Engineer: The target is the quinol monooxygenase YgiN from Actinomycetes.

Target sequence: MTLCHPPLTGAEIAIIGQGVIDESRRADLMERLEVLRRIAADEPGTLAWQWYCDLKDPSVLCVYELYSDREALDLHREHVLHLLPGVGECFSTPIAPRRVRPMASRA

Starting nanobody, numbered sequentially along the chain: QVQLVESGGGLVQAGGSLRLSCAASGFTYSNYILYWYRQAPGKEREWVAAIITRSGRTEYADSVKGRFTISRDNAKNTVYLQMNSLKPEDTAVYYCYVFEDEQYWGQGTQVTVSA

This is the structural model for those sequences.
């Protein structure tokens, strides 16, 4: 099996987390996520940007984002600042992100 | 042990001004997004303004654009919300909020705008 993932350097920061969608705002959330996806797709330092629904509970949204380094993450936040509050308002339980890095002996 | 402490709330007549402060401590990074939210009695919490602390880039909810200004004094690790041309509908408890490795909320400061 071959994994289609760019080789990790060890400087990456990933964001993993989940939140509960406010169902009355699901359609609005999906539109907002599409805008964010397009922005992320144009960022060279954003290596992955994906949001998923839980298999058993479609109200649970899971996030996976991967940035080449902290500067890439910071730049993404600059690009999307005006969009983040609207996304946050679509959750009844806000996403609680965990920031993680590759499990490597780089440091 | 990030802590966020709001201050500067009070009673003011419509058309008046107030300046809120959010003093932050315990941060391990210098660059984060700090948000102001507010919650009126019987209503859901709503976003008001945001600032990226390093760049100073700001965004505002439409309901407050042109009347409120968010700013930061980096030396004091304090973010301000200058509220001008206040209206009765601005009456709420105002919270500062940071969403980094965890969600950090302040305890809130009451703003009451009388007609």
């Amino acid at each position: 099996m071959t994994l289609c993932h760019p080789p990790l350097t060890g400087a990456e920061i990933a964001i993993i987390g989940q939140g509960v969608i406010d169902e009355s705002r699901r359609a609005d959330l999906m539109e907002r996520l599409e805008v964010l996806r397009r922005i992320a797709a144009d960022e060279p330092g954003t290596l992955a940007w994906q949001w998923y629904c839980d298999l058993k509970d479609p109200s649970v949204l899971c996030v996976y984002e991967l940035y080449s380094d902290r500067e890439a993450l910071d730049l993404h936040r600059e690009h999307v600042l005006h969009l983040l509050p609207g996304v946050g308002e679509c959750f009844s339980t806000p996403i609680a992100p965990r920031r993680v890095r590759p499990m490597a002996s780089r440091a | 042990q990030v802590q966020l402490v709001e201050s500067g709330g009070g009673l003011v007549q419509a058309g008046g001004s107030l300046r809120l402060s959010c003093a932050a401590s315990g941060f391990t990074y210098s660059n984060y997004i700090l948000y102001w939210y507010r919650q009126a009695p019987g209503k859901e919490r709503e976003w008001v303004a945001a600032i990226i602390t390093r760049s100073g880039r700001t965004e505002y909810a439409d309901s407050v654009k042109g009347r409120f200004t968010i700013s930061r004094d980096n030396a004091k690790n304090t973010v301000y919300l200058q509220m001008n041309s206040l209206k009765p509908e601005d009456t709420a408890v105002y919270y500062c909020y940071v969403f980094e490795d965890e969600q950090y909320w302040g305890q809130g400061t009451q703003v009451t705008v009388s007609a």

Analyst: All structures and outcomes here are computed, and every statement about binding rests on a prediction, not a measurement.

Engineer: The first variant changes the binder's Ser30 to Asp, Asn31 to Gln and Tyr35 to Phe in CDR1, and Arg57 to His in CDR2. What do the old residues touch?

Analyst: Ser30 has no stable partner. Asn31 makes a backbone hydrogen bond to target Arg70, Tyr35 grazes target Leu84 and Pro85, and Arg57 rests on target Leu81 while bonding to the Glu78 backbone. The variant is superior by the score and becomes the parent. Asp30 forms a salt bridge with target Arg70, Gln31 hydrogen-bonds to target Asp74, and His57 keeps the backbone bond. Phe35 settles against target Leu81 and Pro85, a nonpolar patch that plausibly suits a ring without a hydroxyl, though no single mutation can take the credit.

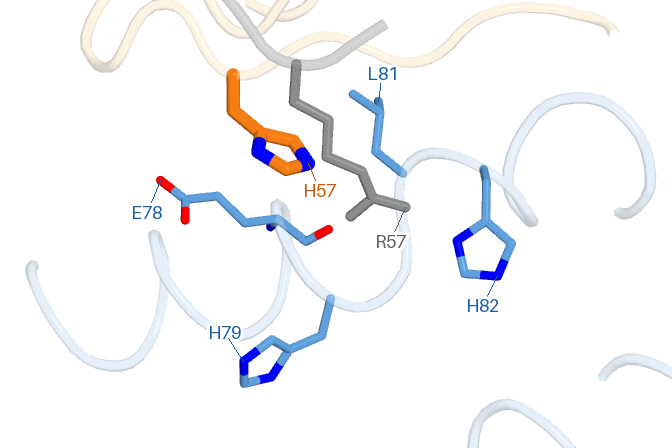
Arg57 to His beside target Glu78, Leu81 and His82, with the old side chain gray, the new one orange and the target's residues blue. These views use one predicted model apiece and draw its polar contacts as dashes; the description keeps to bonds found in a majority of the models.

Engineer: What about Asp30 to Asn, with Phe99 to Tyr in CDR3?

Analyst: Asp30 pairs with target Arg70, and Phe99 lies along the target loop from Pro94 to Pro97. The modelled interaction gets weaker, so the parent stays. Tyr99 adds hydrogen bonds to the backbone of target Ile95 and Ala96, but neutral Asn30 loses the salt bridge. That loss, or the cost of burying a hydroxyl, may outweigh the new bonds.

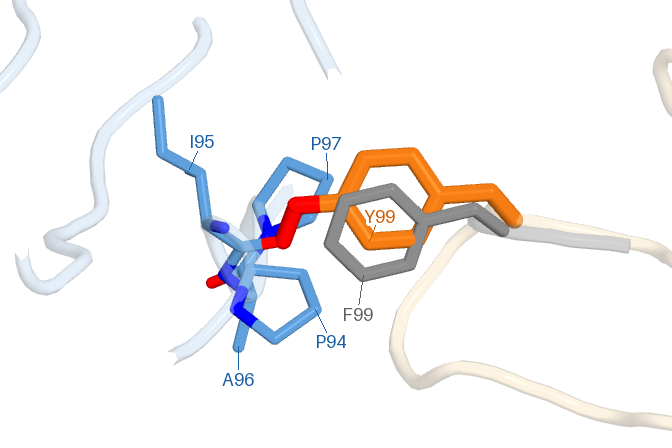
Phe99 to Tyr beside target Pro94, Ile95, Ala96 and Pro97.

Engineer: And Ile33 to Val with Arg54 to Ile?

Analyst: Ile33 sits against target Arg77 and Leu81. Arg54 forms a salt bridge with target Asp74, although it lies near the like-charged Arg70. This is expected to be a much weaker binder. The shorter Val33 reaches only Leu81, Ile54 has no lasting contact, and the binder's Asp30 salt bridge and His57 backbone bond also disappear. Losing both packing and charge pairing probably loosens the hold on the helix.

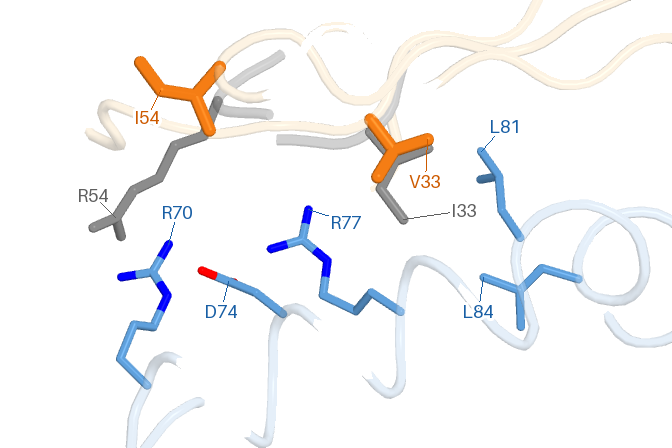
Ile33 to Val and Arg54 to Ile, with target Arg70, Asp74, Arg77 and Leu81.

Engineer: Suppose we take Asp30 to Gln, Glu59 to Leu, Phe99 to Val and Asp101 to Ile.

Analyst: Asp30 pairs with target Arg70, and Glu59 leans on target Leu81 and His82. Phe99 covers the target's Pro94 to Pro97 loop, which Asp101 only brushes. The set is expected to hurt badly. No reliable binding pose emerges, so new contacts are unknown. Stripping acidic groups while shrinking an aromatic ring could weaken several areas at once.

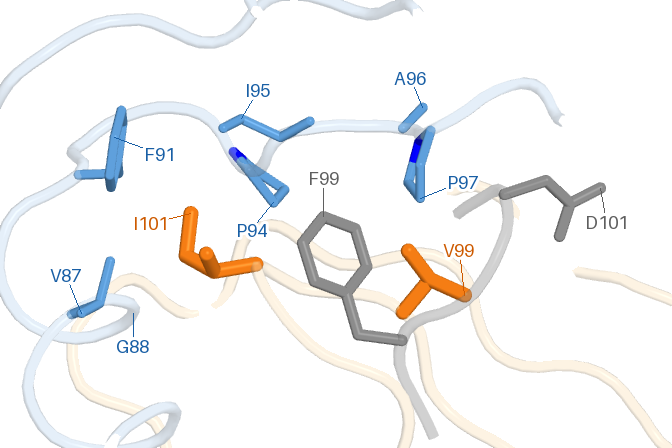
Phe99 to Val and Asp101 to Ile near target Pro94, Ile95, Ala96 and Pro97.

Engineer: How about Tyr29 to Val and Tyr32 to Asn, both in CDR1?

Analyst: Tyr29 just grazes target Arg99, and Tyr32 has no regular partner. The pair is expected to help, and this variant becomes the parent. Neither new residue holds a contact, but others rearrange. Gln31 trades target Asp74 for hydrogen bonds to target Arg70 and Arg99, and Asp101 now lies against that Arg99. Asp30 gives up its salt bridge, and Phe99 leaves target Pro94. Removing the bulky rings may let the loop sit differently, an indirect effect that cannot be assigned to either mutation.

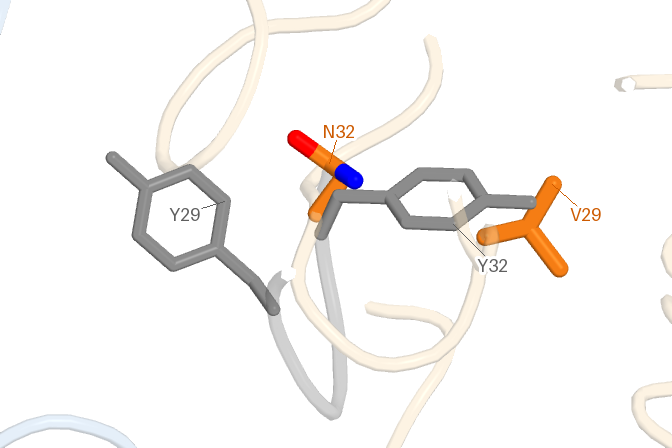
Tyr29 to Val and Tyr32 to Asn, with the old binder laid onto the new pose and no target residue close enough to draw.

Engineer: What happens with Gln31 to Arg, Ile52 to Glu, Thr58 to Trp and Tyr97 to Phe?

Analyst: Gln31 bonds to target Arg70 and Arg99, and Ile52 nestles against target Arg77, Glu78 and Leu81. Thr58 only skims target Leu81, as Tyr97 does target Pro94. The result is far inferior by the score, with no trustworthy pose. Repulsion is a plausible cause, since Arg31 would face arginines and Glu52 would put an acid beside target Glu78.

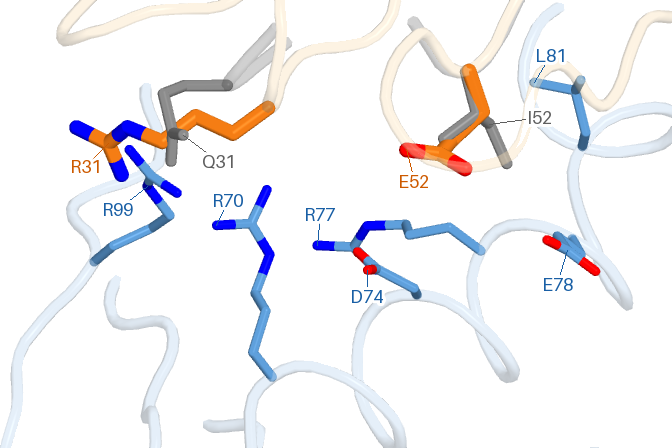
Ile52 to Glu and Gln31 to Arg, laid onto the parent's pose, with target Arg70, Arg77, Glu78, Leu81 and Arg99.

Engineer: Take Val29 back to Tyr, along with Gln103 to Pro in CDR3.

Analyst: Val29 has no settled contact, while Gln103 rests on target Ala96 and Pro97. The modelled interaction gets much weaker. Neither replacement engages the target. Gln31 loses its bond to target Arg99, and Glu100 its salt bridge to target Arg77. Proline restricts the backbone and may distort CDR3, though the restored tyrosine could contribute too.

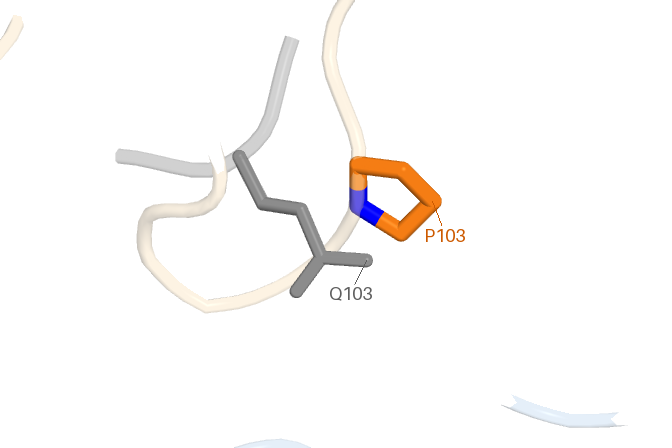
Gln103 to Pro, with the old binder laid onto the new pose and no target residue near enough to draw.

Engineer: And Gln31 to Ala, Arg54 to Thr, His57 to Leu and Gln103 to Ala?

Analyst: Gln31 bonds to the target's Arg70 and Arg99, and Arg54 pairs with its Asp74. His57 lies on target Glu78 and Leu81, and Gln103 on target Ala96 and Pro97. A far weaker binder is expected, and the prediction finds no dependable pose. Alanine cannot make the glutamine's side-chain bonds, nor threonine the salt bridge, which probably contributes.

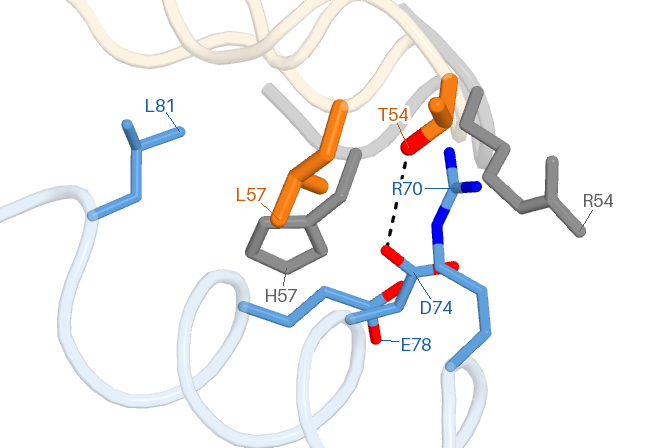
His57 to Leu and Arg54 to Thr near target Arg70, Asp74, Glu78 and Leu81.

Engineer: What of Ile52 to Trp, Thr58 to Val, Phe99 to Arg and Asp101 to Tyr?

Analyst: Ile52 fits against target Arg77, Glu78 and Leu81, with Thr58 at the margin. Phe99 touches target Pro97, and Asp101 has a salt bridge to target Arg99. These mutations are expected to hurt greatly, and the placement becomes uncertain. Tryptophan may crowd the helix, while CDR3 loses an acid and gains a positive charge near a basic surface.

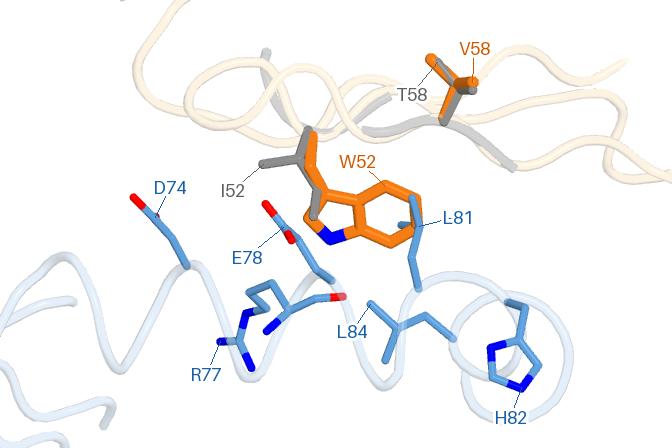
Ile52 to Trp and Thr58 to Val, laid onto the parent's pose, with target Arg77, Glu78 and Leu81.

Engineer: How do Phe35 to Arg and Phe99 to Ser fare?

Analyst: Phe35 covers target Leu81 and Pro85, and Phe99 meets target Pro97. By the score, the variant is far inferior. Arg35 merely brushes target Leu84, and Ser99 holds nothing. These nonpolar surfaces probably favor rings over charged or small polar groups.

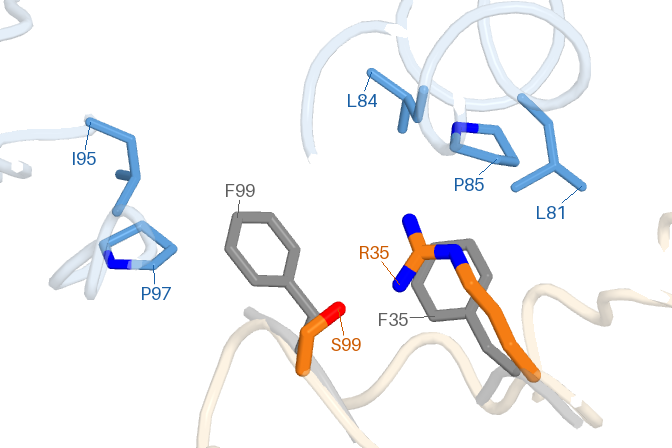
Phe35 to Arg and Phe99 to Ser, with target Leu81, Leu84, Pro85 and Pro97.

Engineer: Consider Gln31 to Trp, Ala50 to Ser, Ile52 to Met and Glu59 to Tyr.

Analyst: Gln31 bonds to target Arg70 and Arg99, and the other three all touch target Leu81. The modelled interaction weakens sharply, leaving no credible pose. Reshaping the pocket around that leucine may be costly, but so may swapping the amide at 31 for a bulky ring.

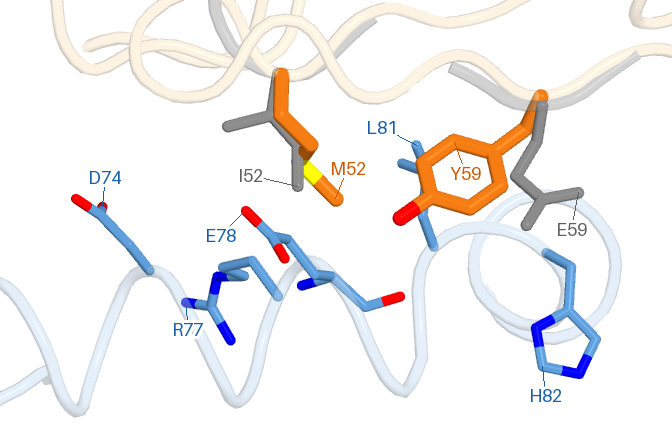
Glu59 to Tyr and Ile52 to Met, laid onto the parent's pose, near target Glu78, Leu81 and His82.

Engineer: What about Arg54 to Met, Glu59 to Ala, Tyr97 to Val and Glu100 to Lys?

Analyst: Arg54 pairs with target Asp74, and Glu100 with target Arg77. Glu59 rests on target Leu81 and His82, while Tyr97 skims target Pro94. This is expected to be a much weaker binder, and its position cannot be predicted reliably. Both salt bridges lose their binder partner, and Lys100 would likely be repelled by target Arg77 and Arg99.

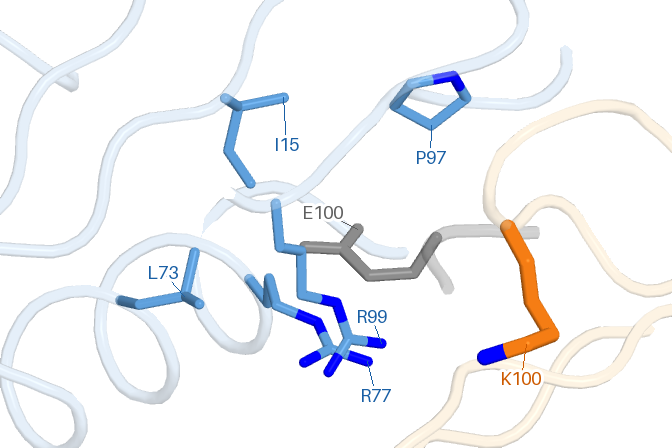
Glu100 to Lys near target Leu73, Arg77, Pro97 and Arg99.

Engineer: And Gln31 to Leu, Arg54 to Asp, Thr58 to Gly and Asp101 to Val?

Analyst: Gln31 bonds to target Arg70 and Arg99, Arg54 pairs with target Asp74, and Asp101 with target Arg99. Thr58 hardly meets the target. The combination is expected to hurt severely. Asp54 gains a salt bridge to target Arg70 but sits near the like-charged Asp74. Leu31 keeps only a backbone bond and some packing, Val101 cannot pair with arginine, and Glu100 loses target Arg77. The new ion pair apparently cannot replace that polar network.

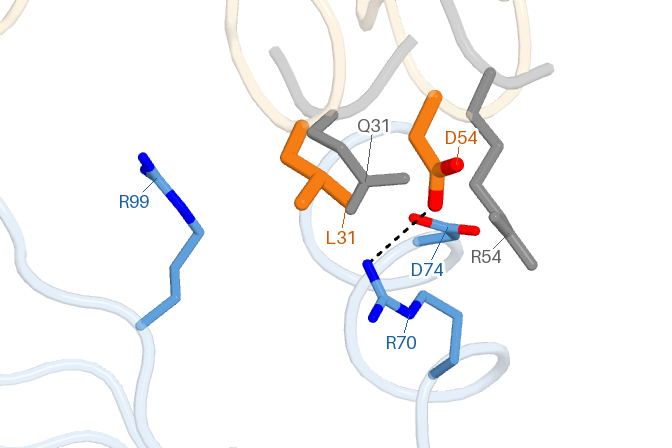
Gln31 to Leu and Arg54 to Asp, with target Arg70, Asp74 and Arg99.

Engineer: Within CDR2, take Ile52 to Val, Arg54 to Met, His57 to Tyr and Glu59 to Arg.

Analyst: Ile52, His57 and Glu59 surround target Leu81, and Arg54 pairs with target Asp74. The variant is inferior by the score. Tyr57 and Arg59 keep their predecessors' partners, but Val52 no longer reaches target Glu78, and Met54 only grazes target Arg70 and Asp74. The preserved packing may limit the cost of the missing salt bridge.

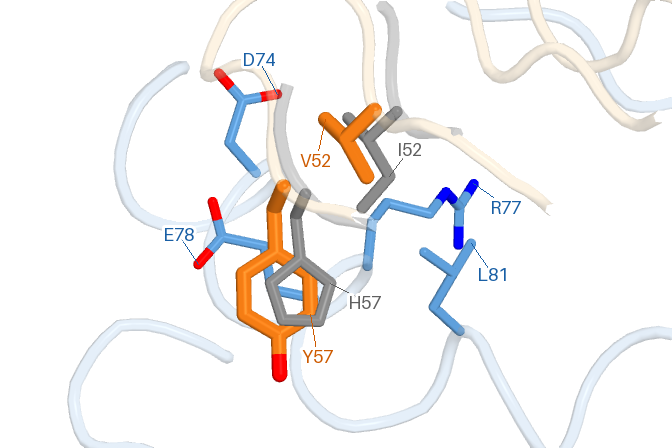
Ile52 to Val and His57 to Tyr near target Arg77, Glu78 and Leu81.

Engineer: What comes of Arg54 to Tyr, Ser55 to Tyr, Phe99 to Trp and Gln103 to Met?

Analyst: Arg54 pairs with target Asp74, and Ser55 hydrogen-bonds to target Glu78. Phe99 and Gln103 both touch target Pro97. The modelled interaction gets far weaker, with no convincing pose. The larger rings may not fit, and the tyrosines displace polar groups suited to the helix's acids.

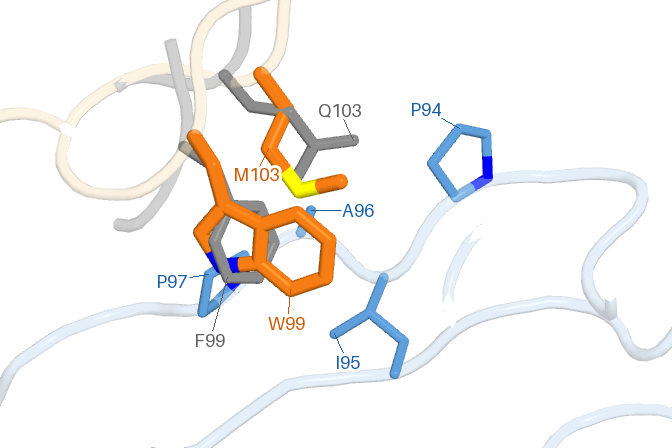
Gln103 to Met and Phe99 to Trp beside target Pro94, Ile95, Ala96 and Pro97.

Engineer: How about Ile33 to Gln, Phe35 to Leu, Ser55 to Glu and Glu100 to Trp?

Analyst: Ile33 and Phe35 flank target Leu81, Ser55 bonds to target Glu78, and Glu100 pairs with target Arg77. Much weaker binding is expected, and no pose can be trusted. Glu55 would face another acid, Trp100 cannot form a salt bridge, and Gln33 brings polarity to a greasy contact. Any of these could matter.

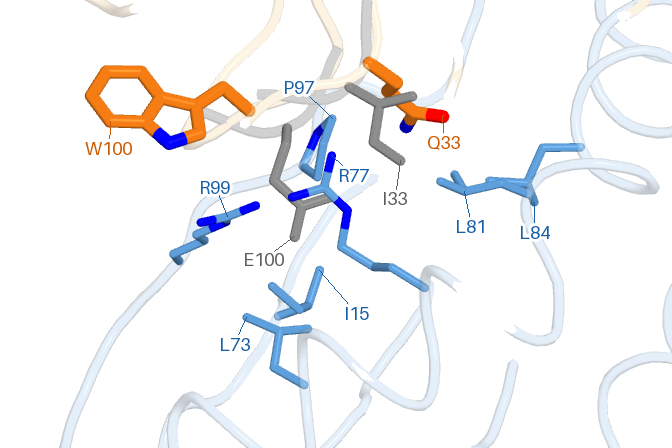
Ile33 to Gln and Glu100 to Trp, with target Leu73, Arg77, Leu81 and Arg99.

Engineer: And Arg54 to Leu with Tyr97 to Leu?

Analyst: Arg54 lies against target Arg70 and pairs with Asp74, while Tyr97 just brushes target Pro94. The variant is markedly inferior by the score. Leu54 scarcely reaches either partner, and Leu97 has none. Phe35 also slips off target Pro85, and Asp101 off target Arg99. The lost salt bridge probably matters, though Tyr97 may also support the binder's own structure.

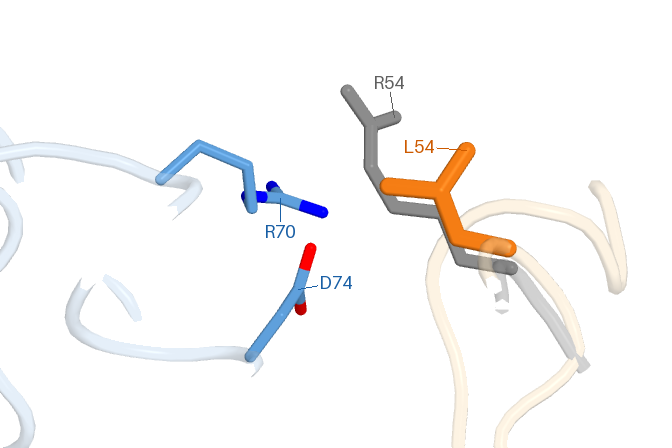
Arg54 to Leu beside target Arg70 and Asp74.

Engineer: Which design comes out best, and what does this target want?

Analyst: The best is the parent carrying Tyr29 to Val, Ser30 to Asp, Asn31 to Gln, Tyr32 to Asn, Tyr35 to Phe and Arg57 to His. It is expected to be a far stronger binder than the start, and its interface is predicted with confidence.

Final sequence: QVQLVESGGGLVQAGGSLRLSCAASGFTVDQNILFWYRQAPGKEREWVAAIITRSGHTEYADSVKGRFTISRDNAKNTVYLQMNSLKPEDTAVYYCYVFEDEQYWGQGTQVTVSA

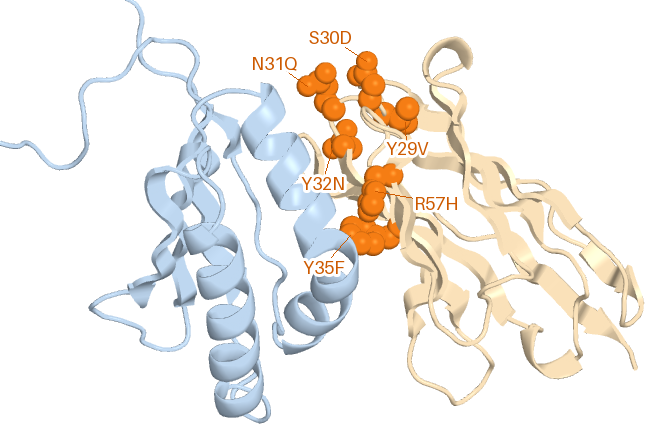
The whole final complex, with the target pale blue, the binder pale orange and the side chains that differ from the start as orange spheres.

The predictions favor a snug, largely nonpolar pocket around target Leu81 and Pro85, built from the binder's Ile33, Phe35, Trp47, Ala50 and Ile52 and edged by His57 and Glu59. On the target's loop, they favor the binder's Phe99 ring and Gln103 against Pro97.

They also favor matched polar partners. The binder's Arg54 and Ser55 serve target Asp74 and Glu78, while its Gln31 amide and acidic Glu100 and Asp101 serve target Arg70, Arg77 and Arg99. Every variant that replaces Arg54 is predicted to be weaker, though each carries other mutations too. Smaller side chains at binder positions 29 and 32, taken together, appear to help indirectly.

The predictions argue against positive charges facing the target's arginines, acids facing its Glu78, bulky or charged additions to the pocket, and proline at binder position 103. Because the mutations all come in groups, these preferences are inferences from combinations.